Client: How does a binder grip a surface where greasy side chains lie among charges of both signs? Covering the former sheds water favorably, but burying the latter without partners is costly. My target is the 16S rRNA (guanine(966)-N(2))-methyltransferase RsmD from Eubacteriales, possibly just one domain.

The target sequence is: MLRVIGGTARGVPLKSPDPKNTRPTMDRTKESLFNILMPYISDARVLDLFSGSGSLGIESLSRGAKEAVFVDNSKHCRNIIIENLKKTKLEDHSTVIVLDVFKAIKLLSKRNAKFDIIFMDPPYNMNFVAKTIQNIVEFDIIAEEGIIACEHHVNEQPPDSVGCLRKVRTKDYGETIYSFYVRQS

The starting nanobody is: EVQLQASGGGFVQPGGSLRLSCAASGYTISTYGMGWFRQAPGKEREFVSAISRGDGRRTYYADSVKGRFTISRDNSKNTVYLQMNSLRAEDTATYYCAPSKYSFLFPEADSYAYWGQGTQVTVSS

Backbone model:
Amino acid sequence: MLRVIGGTARGVPLKSPDPKNTRPTMDRTKESLFNILMPYISDARVLDLFSGSGSLGIESLSRGAKEAVFVDNSKHCRNIIIENLKKTKLEDHSTVIVLDVFKAIKLLSKRNAKFDIIFMDPPYNMNFVAKTIQNIVEFDIIAEEGIIACEHHVNEQPPDSVGCLRKVRTKDYGETIYSFYVRQS
Amino acid sequence: EVQLQASGGGFVQPGGSLRLSCAASGYTISTYGMGWFRQAPGKEREFVSAISRGDGRRTYYADSVKGRFTISRDNSKNTVYLQMNSLRAEDTATYYCAPSKYSFLFPEADSYAYWGQGTQVTVSS
């Protein structure tokens, strides 16, 4: 069952989209992911791309993130994200954008937005992971000390580097993998 | 050769305080995040604290030391500090400092490089 694991909304159940279109983040996966991210969560600006349920952005807000922007091109997912934000009482720190992710990245860049933590779970596609990271770098929406946490299928091979970002960690959760991209010093 | 030198260790009673220093030679540390790790005999090197590059706006602490230890930096002296208060026997270890390989400060030792000699902290009643 999808739920908030930590923070002010701990234990609140979250609604998921149709299982055929998304894979909900499991408790073990979220716990592991947020152990890595814990140094950065407080006061962070978070971007949740291909957001689905909003689980990761909401978890971040619950743990003290300053704000979160949720992007999904589905009005169905938007409604679920809004419902989950109301259930967790985190809507005041949230922006939900219904737009194609690549258009959203460009829009956010024009607004000079920079994010400390960027989550992305693109649809299964051999080239969609790389394209999204390329757009994040090209349009410069990742903060200097920022991190991309990229969820992808075990059959996908995300690039080792994209521009100034390098893949420096991989966590295997069975059917899904998280790959982490950061700048080198 | 580029190395970091940790100093300021010693013997202290439980509840006491020590201030560790980490000075670099051969390079400027202001463009690096910096970490403190410790290692007790027979154990793995564990994360203690880290501080972001530049003015050090972000600081991070292991749960076991949060509220008792304070990391800081003085870039004009090319030095990072660890103020250790309310020391306990379990804080006994060799303490090491190192720059982060990455702009993101992972709490894992293999994300840090240029390890030098550590400084021994012994907390004994």
């Amino acid at each position: 069952m999808l739920r908030v694991i930590g923070g002010t909304a701990r234990g609140v159940p979250l609604k998921s989209p149709d299982p055929k279109n998304t894979r909900p983040t499991m408790d073990r996966t979220k716990e592991s992911l947020f152990n890595i991210l814990m140094p950065y969560i407080s006061d962070a600006r978070v971007l949740d791309l291909f957001s689905g349920s909003g689980s990761l952005g909401i978890e971040s807000l619950s743990r003290g993130a300053k704000e979160a922007v949720f992007v999904d091109n589905s009005k169905h997912c938007r409604n679920i994200i809004i419902e989950n934000l109301k259930k967790t009482k985190l809507e005041d720190h949230s922006t939900v954008i219904v737009l194609d992710v690549f258009k959203a990245i460009k829009l956010l860049s024009k607004r000079n937005a920079k994010f400390d933590i960027i989550f992305m779970d693109p649809p299964y596609n051999m080239n969609f992971v790389a394209k999204t990271i390329q757009n994040i770098v090209e349009f410069d929406i990742i903060a200097e000390e920022g991190i991309i946490a990229c969820e992808h299928h075990v059959n996908e091979q995300p690039p080792d580097s994209v521009g100034c970002l390098r893949k420096v960690r991989t966590k295997d959760y069975g059917e899904t993998i998280y790959s982490f991209y950061v700048r080198q010093s | 050769e580029v190395q970091l030198q940790a100093s300021g260790g010693g013997f202290v009673q439980p509840g006491g305080s020590l201030r560790l220093s980490c000075a670099a030679s051969g390079y400027t540390i202001s463009t690096y995040g910096m970490g403190w790790f410790r290692q007790a005999p027979g154990k793995e090197r564990e994360f203690v604290s880290a501080i972001s590059r530049g003015d050090g706006r972000r600081t991070y602490y292991a749960d076991s030391v949060k509220g008792r230890f304070t990391i800081s930096r003085d870039n004009s002296k090319n030095t990072v500090y660890l103020q250790m208060n309310s020391l306990r026997a379990e804080d006994t270890a060799t303490y090491y400092c190192a720059p982060s390989k990455y702009s993101f400060l992972f709490p894992e030792a293999d994300s840090y490089a240029y390890w030098g000699q550590g400084t021994q902290v012994t907390v004994s009643s």

Consultant: All structures and binding effects here are predicted, not measured. Numbering runs sequentially along each chain, without an antibody scheme. Each candidate is compared with the incumbent, the best design so far. Initially that is your nanobody, which has no reliable predicted placement on the target.

Client: What about L to I at position 105 and F to Y at position 106, in the binder's CDR3 loop?

Consultant: That candidate ranks worse. It moves a branch point and adds a hydroxyl, but neither design docks convincingly, so contacts cannot explain the difference.

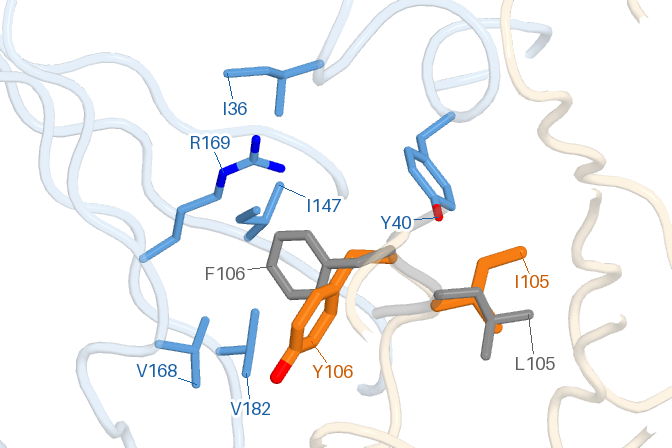
Positions 105 (L to I) and 106 (F to Y) appear with target Y40, I147 and V182, with old side chains gray, new ones orange and target residues blue. Only one of the repeated predictions is pictured each time, with dashes for its possible hydrogen bonds; some don't hold up in repeat predictions, and the text doesn't count them.

Client: And Y to N at position 102 with F to G at position 104?

Consultant: The pair scores below the incumbent. Removing these CDR3 rings leaves less surface to bury, which may matter, though there is no dependable complex to check.

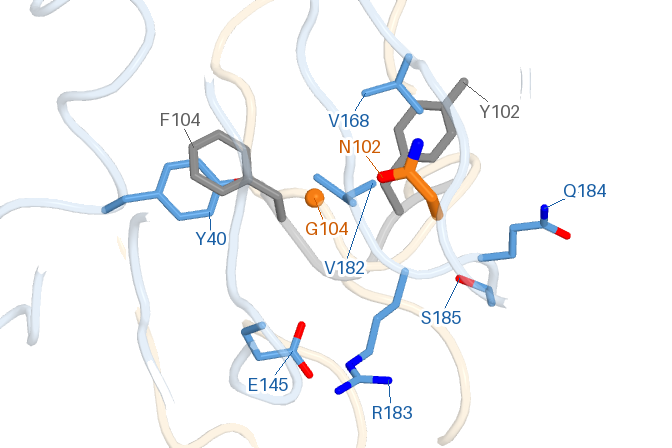
Positions 102 (Y to N) and 104 (F to G) appear with target Y40, V168 and V182.

Client: Suppose we combine S to K at position 100 with F to Y at position 106?

Consultant: This is expected to hurt, and placement remains uncertain. Y106 has now featured in two losses, but never alone, so I cannot blame it.

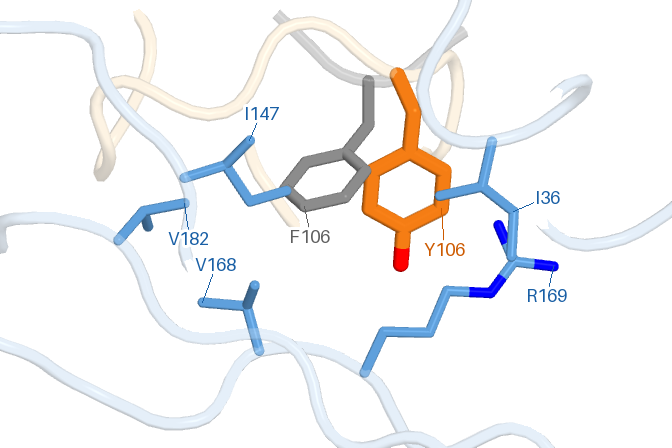
Position 106 (F to Y) appears with target I36, I147 and V182.

Client: How about G to P at position 33, in CDR1, and S to A at position 103, in CDR3?

Consultant: That ranks better and becomes the incumbent, now with a credible pose. Binder A103 rests against target E145, hydrogen-bonds through its backbone to Y40, and pairs backbone to backbone with R183. Binder P33 only grazes target S185. Proline restricts backbone motion and alanine drops a hydroxyl that needs a partner; either might help settle the loops.

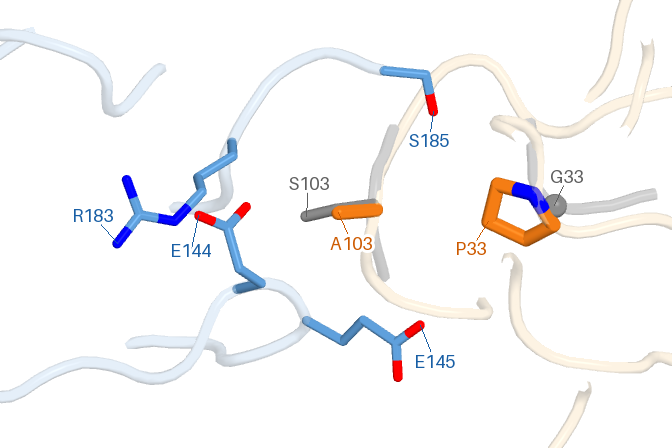
Positions 33 (G to P) and 103 (S to A) appear with target E145, R183 and S185.

Client: What of S to N at position 52, F to Y at position 104 and D to L at position 110?

Consultant: Together they rank worse, and the pose becomes unreliable. In the incumbent, CDR2's S52 brushes target E145, F104 lies against target L37, Y40, I147 and V182, and D110 forms a salt bridge with target R169. A hydroxyl may suit that greasy patch poorly, and leucine cannot keep the bridge, but the effects are inseparable.

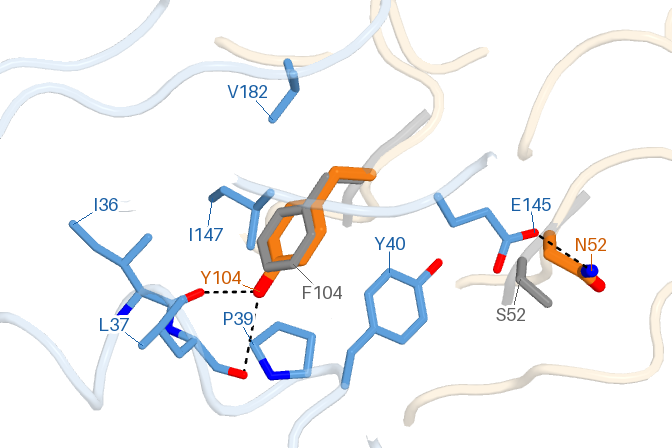
Positions 52 (S to N) and 104 (F to Y) appear with target Y40, E145 and I147.

Client: And F to V at position 104 alone?

Consultant: It scores far below the incumbent, with no trustworthy docking. Valine is nonpolar but much shorter, so I infer that this version of the loop relies on the ring's reach into the patch around target I147.

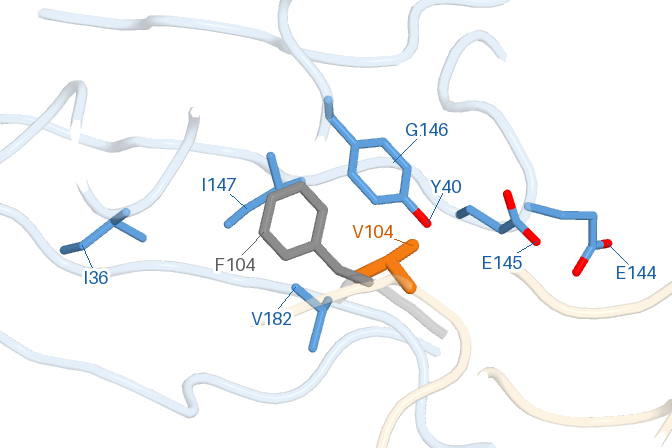
Position 104 (F to V), laid onto the earlier pose, appears with target Y40, I147 and V182.

Client: Consider Y to R at position 102, F to H at position 104 and S to T at position 111.

Consultant: They are expected to hurt badly, and no clear placement survives. Binder Y102 covers target V168 and V182, while binder S111 hydrogen-bonds to target R169. Putting a charge at 102 and a polar ring at 104 plausibly mismatches the hydrophobic surface, though threonine could contribute too.

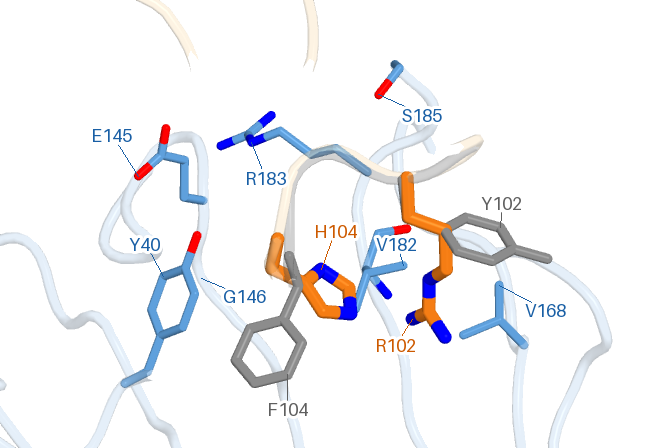
Positions 102 (Y to R) and 104 (F to H), laid onto the earlier pose, appear with target Y40, V168 and V182.

Client: What about L to Y at position 105 with S to Q at position 111?

Consultant: Far worse is how that ranks, again without a firm pose. Binder L105 sits against target P39 and Y40, and S111 has its bond to target R169. Both replacements are larger, so crowding is possible.

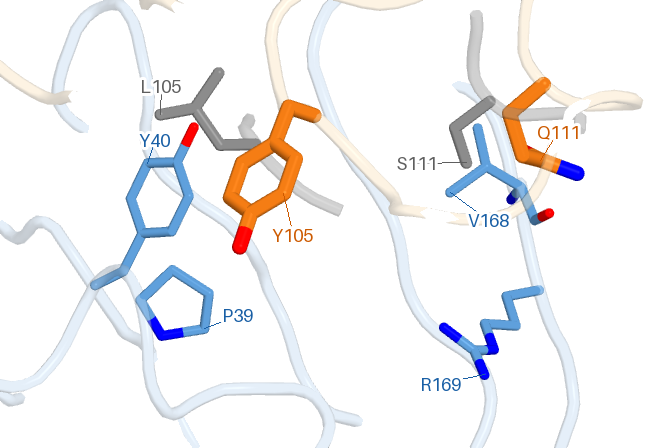
Positions 105 (L to Y) and 111 (S to Q) appear with target P39, Y40 and R169.

Client: And L to P at position 105, E to L at position 108 and A to E at position 109?

Consultant: This candidate scores above the incumbent and replaces it. Binder P105 gives up leucine's contact with target P39, but touches Y40 and makes a backbone hydrogen bond to it, while binder A103 loses its own. L108 trades a salt bridge for close contact with target R169, whose side chain has a nonpolar stretch. Position 109 has no lasting contact either way. Binder framework residues F47 and Y60 newly meet target P39 and Y40, respectively. The interface seems to resettle, and the credit is shared.

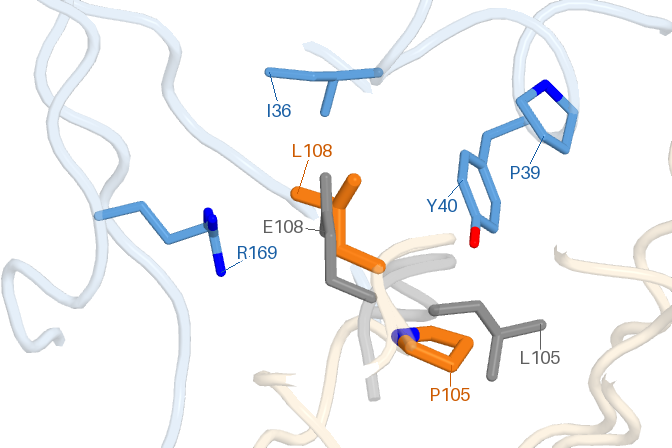
Positions 105 (L to P) and 108 (E to L) appear with target P39, Y40 and R169.

Client: What does F to L at position 106 do alone?

Consultant: It ranks far worse, leaving the docking uncertain. Binder F106 spans target I36, I147, V168, R169, F180 and V182. In this setting, the smaller leucine apparently cannot stand in for it.

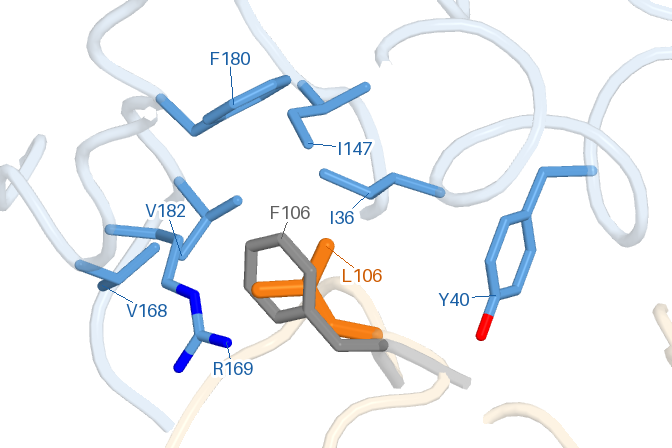
Position 106 (F to L) appears with target I147, V168, F180 and V182.

Client: And F to L at position 106 together with D to S at position 110?

Consultant: That is expected to help, so both carry forward. Binder L106 retains target I147, V168, F180 and V182, giving up I36 and R169. S110 loses the salt bridge to target R169 and finds no steady partner. Elsewhere, binder R53 gains a backbone hydrogen bond to target E145, and binder Y102 reaches target R183.

Serine is the only difference from the previous candidate, so it accounts for the turnaround when leucine is present. Perhaps releasing the bridge lets the loop shift, but the contacts do not establish that.

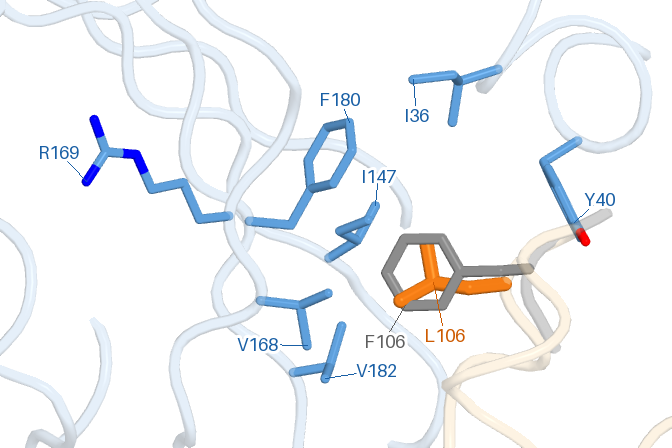
Position 106 (F to L) appears with target I147, V168, R169 and F180.

Client: What about P to G at position 33, R to S at position 53 and A to S at position 103?

Consultant: The result scores far below the incumbent and has no convincing placement. It reverses the substitutions that first gave a pose, including the alanine whose backbone pairs with target R183. It also removes CDR2's R53, which forms a salt bridge with target E144. Any of these could matter.

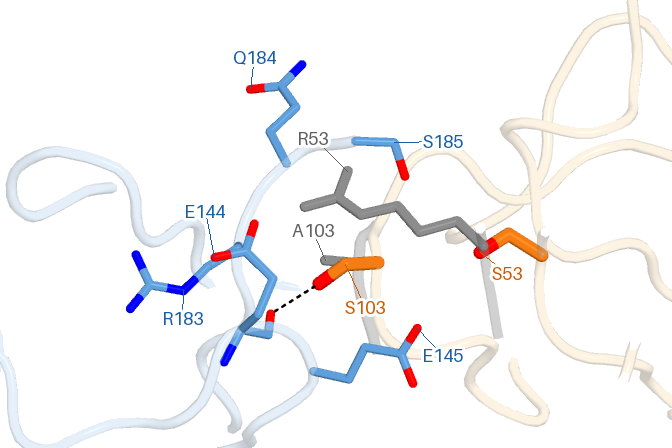
Positions 53 (R to S) and 103 (A to S) appear with target E144, E145 and R183.

Client: Then L to R at position 106 with P to K at position 107?

Consultant: Expect that to hurt severely; the model cannot place it reliably. Binder L106 occupies the hydrophobic patch, and P107 leans on target I36 and Y40. Positive charges would probably be costly to bury there, especially near target R169.

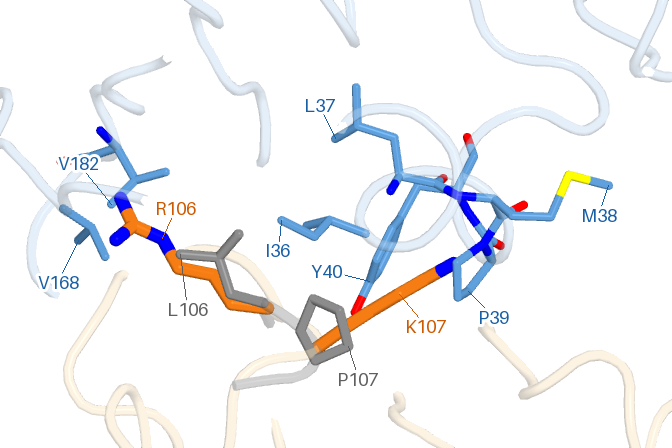
Positions 106 (L to R) and 107 (P to K), laid onto the earlier pose, appear with target I36, Y40 and V168.

Client: How does F to V at position 104 fare on the present incumbent?

Consultant: It ranks better and takes over. Binder V104 keeps the ring's contacts with target Y40, E145 and V182, losing G146 and I147. Meanwhile binder Y102 gains target R166, A103 gains E144, and L108 regains R169, although R53 loses its backbone bond to E145.

The same substitution scored far below an earlier incumbent. Positions 105, 106 and 108 to 110 have changed since, so I infer that the remodelled loop sits better with a smaller side chain here.

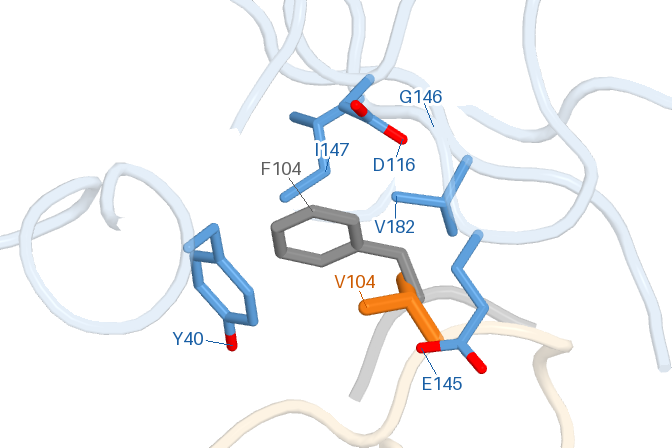
Position 104 (F to V) appears with target Y40, E145, I147 and V182.

Client: And S to Q at position 100 with Y to Q at position 102?

Consultant: That ranks far worse, with no dependable pose. Binder S100 only skims target S185, whereas Y102 lies across target R166, V168, V182 and R183. An aromatic ring suits both valines and arginines, making its loss the likelier cause, though this is not isolated.

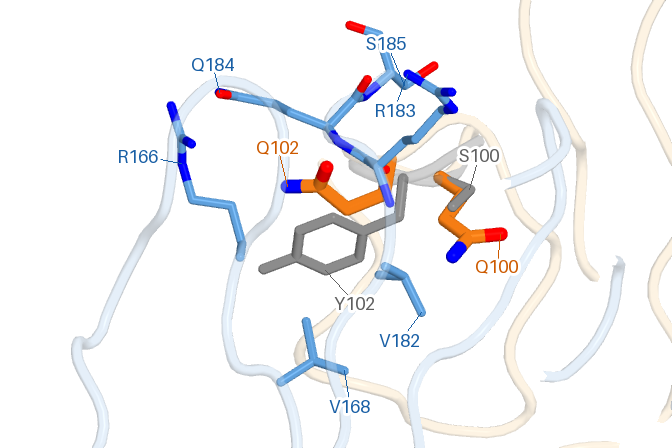
Positions 100 (S to Q) and 102 (Y to Q), laid onto the earlier pose, appear with target R166, V168 and S185.

Client: Which design comes out best overall?

Consultant: The one carrying P33, A103, V104, P105, L106, L108, E109 and S110. It ranks far better than the start, with a moderately confident predicted interface.

Its sequence is: EVQLQASGGGFVQPGGSLRLSCAASGYTISTYPMGWFRQAPGKEREFVSAISRGDGRRTYYADSVKGRFTISRDNSKNTVYLQMNSLRAEDTATYYCAPSKYAVPLPLESSYAYWGQGTQVTVSS

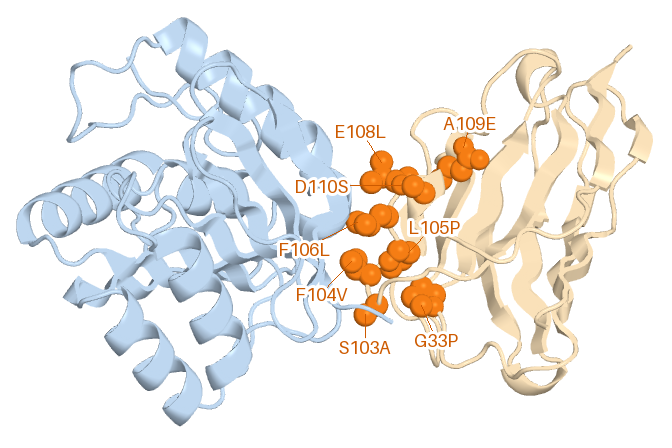
The whole final complex shows the target in pale blue, the binder in pale orange, and side chains differing from the start as orange spheres.

Client: So what does this target want from a binder?

Consultant: The predictions favor a largely nonpolar CDR3 held by backbone hydrogen bonds: binder K101 to target S185, A103 to R183, and P105 to Y40. They favor an aromatic at 102 over target V168, V182 and the neighboring arginines, a small residue at 103, and hydrophobic side chains at 104, 106 and 108, facing target Y40, V168 and R169, respectively. Outside that loop, binder R53 supplies a positive charge for target E144, and Y60 covers target P39 and Y40.

They argue against charged or polar replacements at 102, 104, 106 and 107, and bulk at 105, although that evidence comes from combined substitutions. Salt bridges to target R169 appear dispensable. Finally, avoid judging size in isolation: V104 and L106 are each favored only with suitable residues elsewhere in the loop.